# Minibinder variants against precorrin-2 dehydrogenase

The target is precorrin-2 dehydrogenase from Ruminobacter.

Target sequence: MPFFPIFINLDGYRILIVGGGHVACRKAQQLAEYTRNITAVSPVFTGDFQKLKDRISLKQRAFSYDDLLNADLVIAATDDGELNSGIYRRCHESGIPVNVVDCPENCDFYFPALVKRDDLVIGITSSGSAPGVSGTLRKILDDRLPRHAGELLSEIGKLRKKILAEGGRPAENQEYSALIEHFAEEIEGVFK

Starting binder: SREEEYEAEFNALFEAIFNLIQEKKRPDSRAFFRAIRRIRRQARREGDFKRGIELLERVLRGVL

All structures and outcomes here are computed predictions, not laboratory measurements.

## 1. Arg37Leu and Arg41Met

Both swaps are in binder helix 2. Arg37 hydrogen-bonds to the target's Ser94 backbone and touches Ile96, while Arg41 lies against target Gly12 and Tyr13 and salt-bridges to Asp72. The predicted verdict is a severely impaired binder. The variant cannot be placed reliably on the target, and neither swap can be blamed alone.

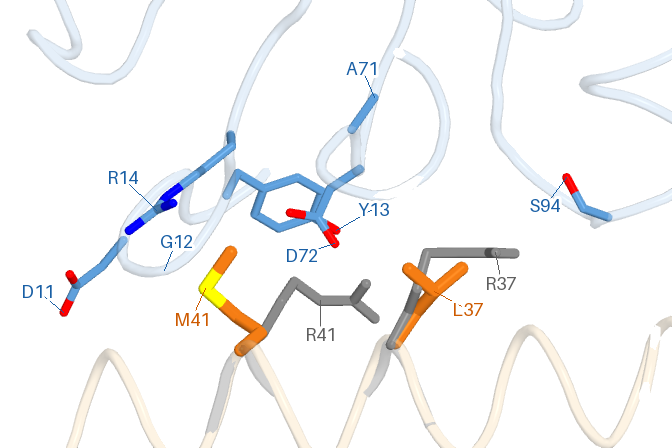
Arg37Leu and Arg41Met overlaid on the earlier pose near target Gly12, Tyr13, Asp72 and Ser94, with old side chains gray, new ones orange and target residues blue. These views use one predicted model apiece and draw its polar contacts as dashes; the text follows the consensus of the predictions, so the two can differ.

## 2. Arg40Thr

Binder Arg40, in helix 2, hydrogen-bonds to the target's Leu69 backbone, touches Asn70 and pairs with Asp72. With threonine, predicted recognition of the target is far poorer. No dependable binding arrangement emerges. Threonine branches close to the backbone and may fit this helical site badly.

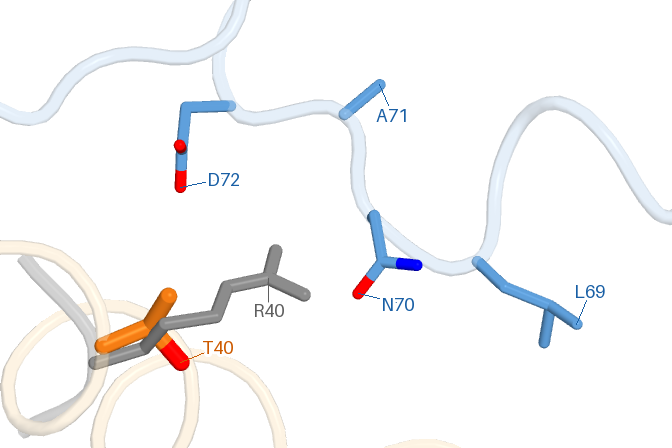
Arg40Thr beside target Leu69, Asn70 and Asp72.

## 3. Arg45His

Further along helix 2, Arg45 hydrogen-bonds to the backbone of target loop residues Asn9 and Asp11. The Arg45His variant shows poorer predicted binding. Its placement is uncertain, but histidine is probably too short to make the same bonds.

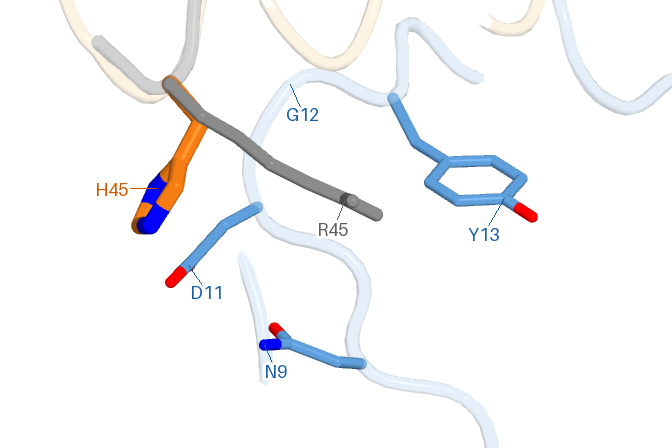
Arg45His near target Asn9 and Asp11.

## 4. Arg41Ile

Binder Arg41 rests against target Gly12 and Tyr13 and pairs with Asp72. Adding Arg41Ile should make binding much tighter, and this variant becomes the baseline. Isoleucine keeps all three neighbours without the salt bridge, suggesting that compact hydrophobic packing matters more here than charge.

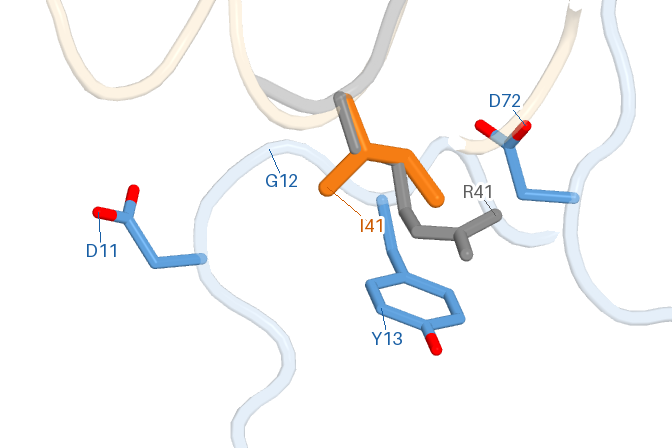
Arg41Ile with target Gly12, Tyr13 and Asp72.

## 5. Ile41Tyr

Tyrosine replaces the binder's new Ile41, which meets target Gly12, Tyr13 and Asp72. The computed verdict is a greatly impaired binder, so Ile41 stays. No reliable complex is found, perhaps because the ring is too bulky to sit so near the target's backbone.

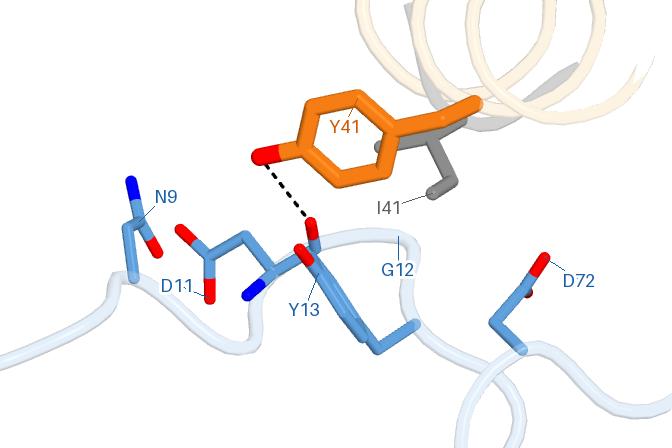
Ile41Tyr near target Gly12, Tyr13 and Asp72.

## 6. Arg34Asp

Binder Arg34, in helix 2, lies against target loop residue Gly95. With aspartate, modelled recognition is poorer, and the baseline stands. Asp34 only grazes target Ser94 and Gly95, and binder Arg30 loses contact with target Glu93. A short, charged side chain probably covers the glycine poorly.

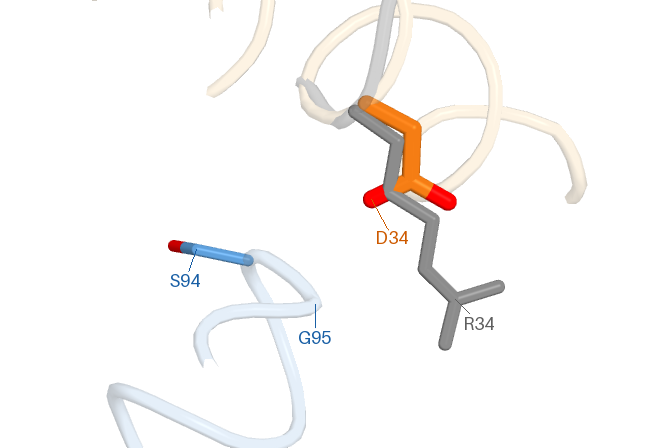
Arg34Asp beside target Ser94 and Gly95.

## 7. Phe18Trp and Asn19Tyr

In binder helix 1, Phe18 touches target Leu69, while Asn19 has no consistent partner. The double variant shows better predicted binding, and both swaps join the baseline.

Trp18 reaches target Leu68 as well as Leu69, and Tyr19 hydrogen-bonds to target Asp66. Binder Arg30 gains a hydrogen bond to target His92 and contact with Gly95, but leaves Glu93. Wider hydrophobic coverage and the new polar contacts could each help; this trial does not separate the swaps.

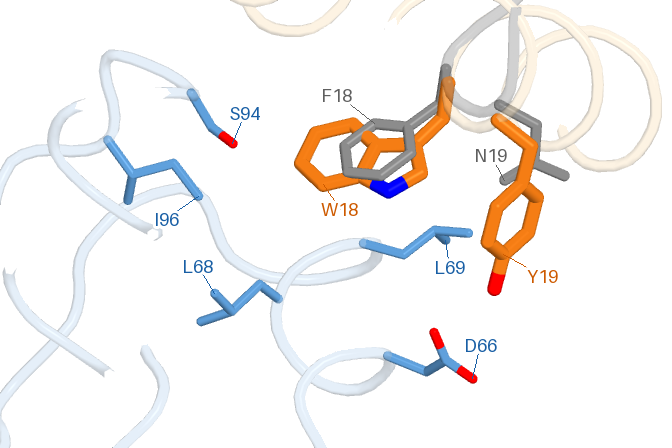
Phe18Trp and Asn19Tyr with target Asp66, Leu68 and Leu69.

## 8. Arg44Lys

Binder Arg44, in helix 2, hydrogen-bonds to the target's Gly12 backbone and pairs with Asp72, while lying against the target's like-charged Arg14. Adding Arg44Lys is expected to weaken binding, so arginine stays. Lysine keeps only a contact with Gly12, and binder Arg40 now sits against target Arg14. Positive charge alone apparently cannot replace arginine's broad hydrogen-bonding head.

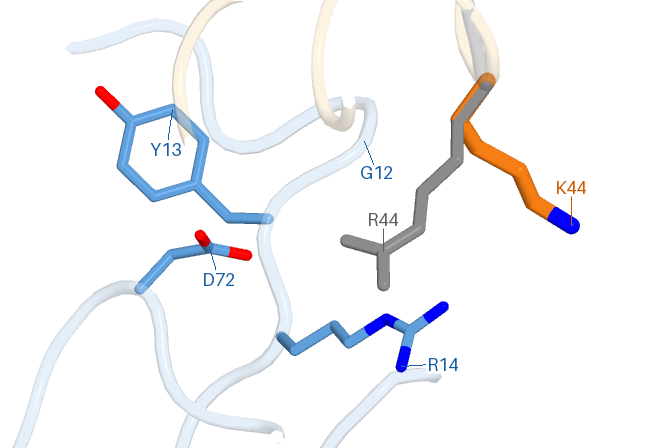
Arg44Lys near target Gly12, Arg14 and Asp72.

## 9. Arg40Thr

This swap recurs on the current baseline, where binder Arg40 still meets target Leu69, Asn70 and Asp72. The predicted verdict is again a severely impaired binder, and the swap is dropped. Thr40 just brushes Asp72. The repeat suggests that threonine suits this site poorly, though it does not show that the lost contacts are the cause.

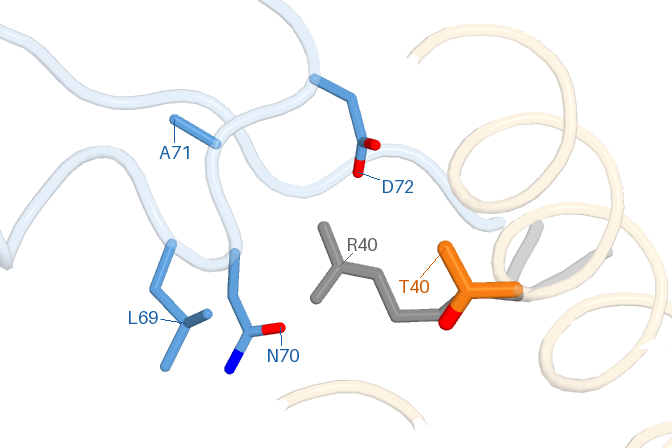
Arg40Thr with target Leu69, Asn70 and Asp72.

## 10. Arg34Ile

Isoleucine replaces binder Arg34 opposite target Gly95. Predicted recognition is better, and the swap is carried forward. Ile34 keeps the Gly95 contact, while binder Arg30 regains target Glu93 and gives up some contact with His92. A nonpolar side chain may cover the glycine more comfortably, although the contacts do not clearly explain the gain.

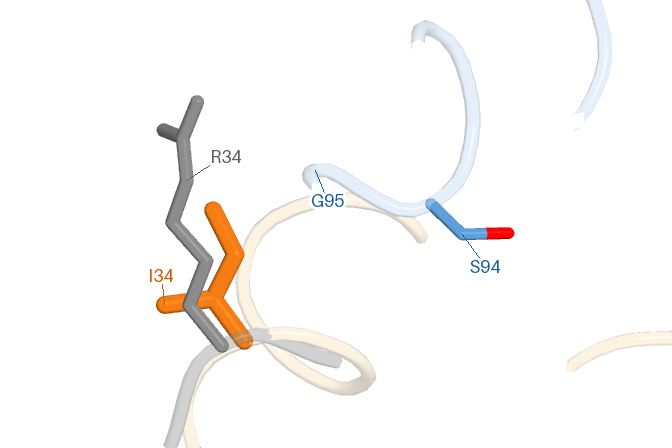
Arg34Ile beside target Ser94 and Gly95.

## 11. Arg45Ser

Binder Arg45 bonds to the target backbone at Asn9 and Asp11. The Arg45Ser variant shows far poorer computed binding and is set aside. It has no trustworthy position on the target. Together with the histidine result, this suggests that the loop needs arginine's reach and hydrogen-bond donors.

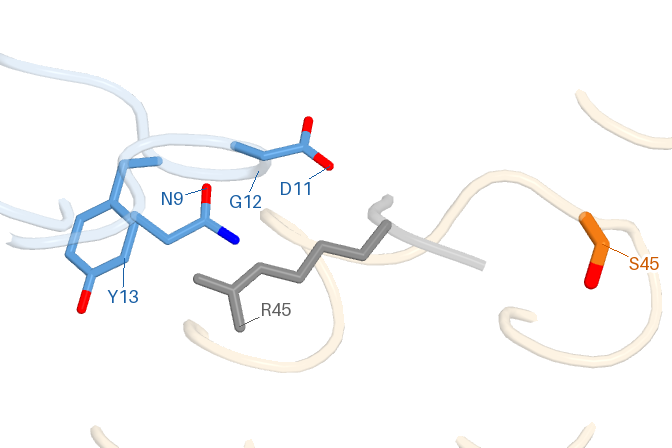
Arg45Ser overlaid on the earlier pose near target Asn9 and Asp11.

## 12. Phe33Tyr

Binder Phe33, in helix 2, rests on target Ser94. Adding Phe33Tyr should make little difference to binding, and the baseline keeps phenylalanine. Tyrosine makes the same contact, so the added hydroxyl seems to contribute little.

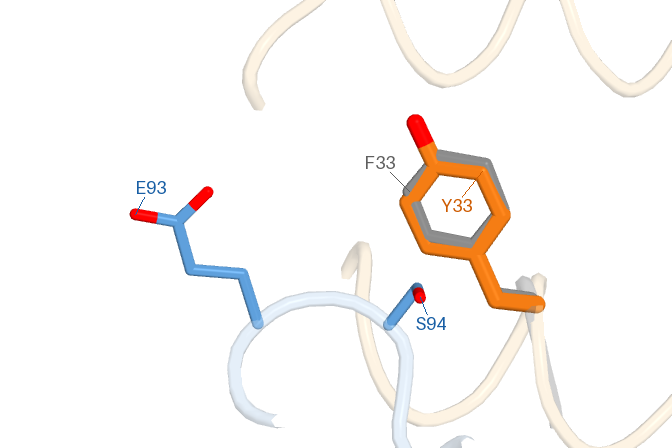
Phe33Tyr beside target Glu93 and Ser94.

## 13. Glu15Trp and Ile41His

Binder Glu15, in helix 1, touches target Leu69, and binder Ile41 meets target Gly12, Tyr13 and Asp72. The modelled verdict is a greatly impaired binder, and neither swap is kept. The complex is too uncertain to show new contacts. A polar ring may fit position 41 poorly, but Trp15 could also be responsible.

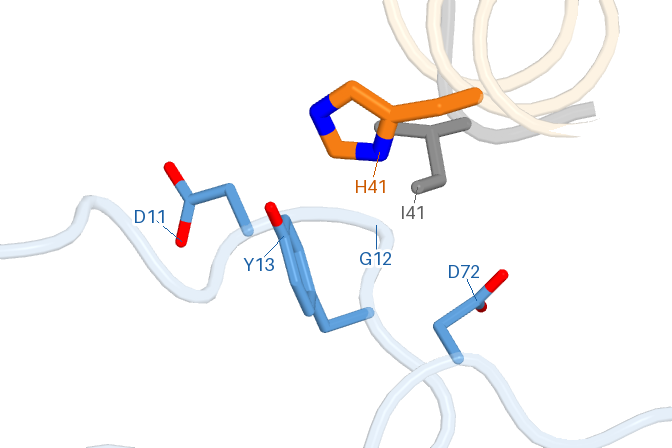
Ile41His near target Gly12, Tyr13 and Asp72.

## 14. Trp18Tyr

Binder Trp18 spans target Leu68 and Leu69. With tyrosine, predicted recognition is essentially intact, and Trp18 remains in the baseline. Tyr18 touches only Leu69, while binder Arg40 picks up target Asn70. Reaching Leu68 therefore appears optional.

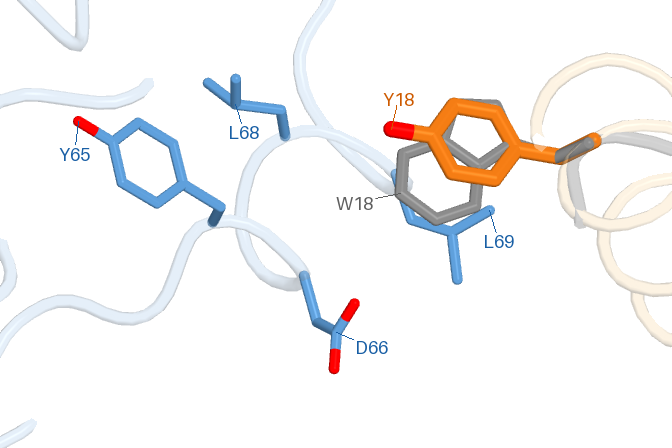
Trp18Tyr with target Leu68 and Leu69.

## 15. Arg40Gly

Binder Arg40 bonds to the target's Leu69 backbone and pairs with Asp72. The Arg40Gly variant shows roughly unchanged predicted binding, so the baseline stands. Gly40 makes no lasting contact, and binder Arg44 loses its packing against target Gly12. Arg40's bonds thus seem dispensable, which points to threonine's own shape as the earlier problem.

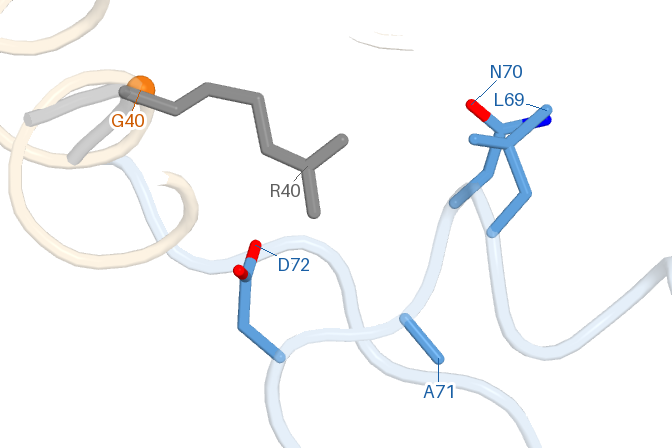
Arg40Gly beside target Leu69, Asn70 and Asp72.

## 16. Arg40Phe

Phenylalanine replaces binder Arg40 next to target Leu69 and Asp72. Adding this swap should make binding much weaker, and it is not kept. No convincing complex results. Since glycine is tolerated, a rigid nonpolar ring plausibly crowds this polar spot.

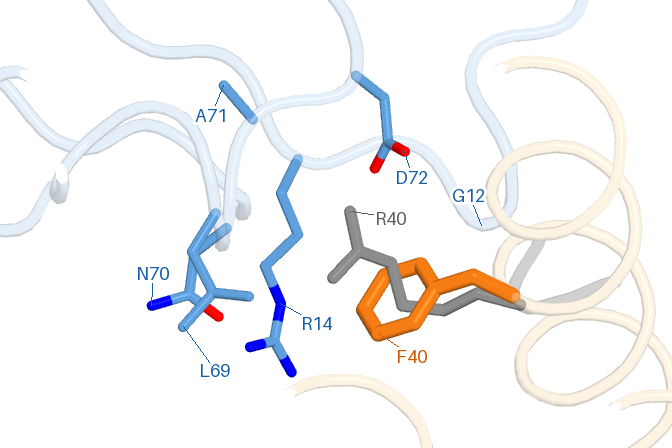
Arg40Phe overlaid on the earlier pose near target Arg14, Leu69, Asn70 and Asp72.

## The final design and what the target wants

The best design carries Phe18Trp, Asn19Tyr, Arg34Ile and Arg41Ile, and is predicted to bind far better than the start, with a confidently modelled interface.

Final binder: SREEEYEAEFNALFEAIWYLIQEKKRPDSRAFFIAIRRIRIQARREGDFKRGIELLERVLRGVL

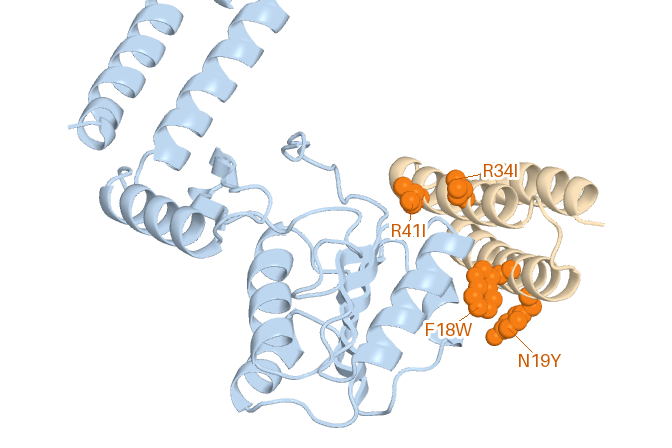
The final complex, with the target pale blue, the binder pale orange and side chains that differ from the start as orange spheres.

On binder helix 2, the predictions favor a compact hydrophobic residue at 41, against target Gly12, Tyr13 and Asp72, and another at 34, over target Gly95. Isoleucine serves at both, with the larger gain at 41. They favor arginine at 44 and 45 for hydrogen bonds to the target backbone at Asn9, Asp11 and Gly12. Binder Arg30 and Arg37 likewise bond to the target backbone between His92 and Gly95, though neither is tested alone. Position 33 accepts phenylalanine or tyrosine.

On helix 1, the predictions favor tryptophan or tyrosine at 18, joining binder Phe14 and Glu15 around target Leu69, together with Tyr19 facing target Asp66. Binder Gln22 also hydrogen-bonds to target Arg90 in the final model.

The predictions argue against tyrosine at 41, aspartate at 34 and shorter replacements for the arginines at 44 and 45. Position 40 can keep arginine or do without a side chain, but threonine and phenylalanine are best avoided there.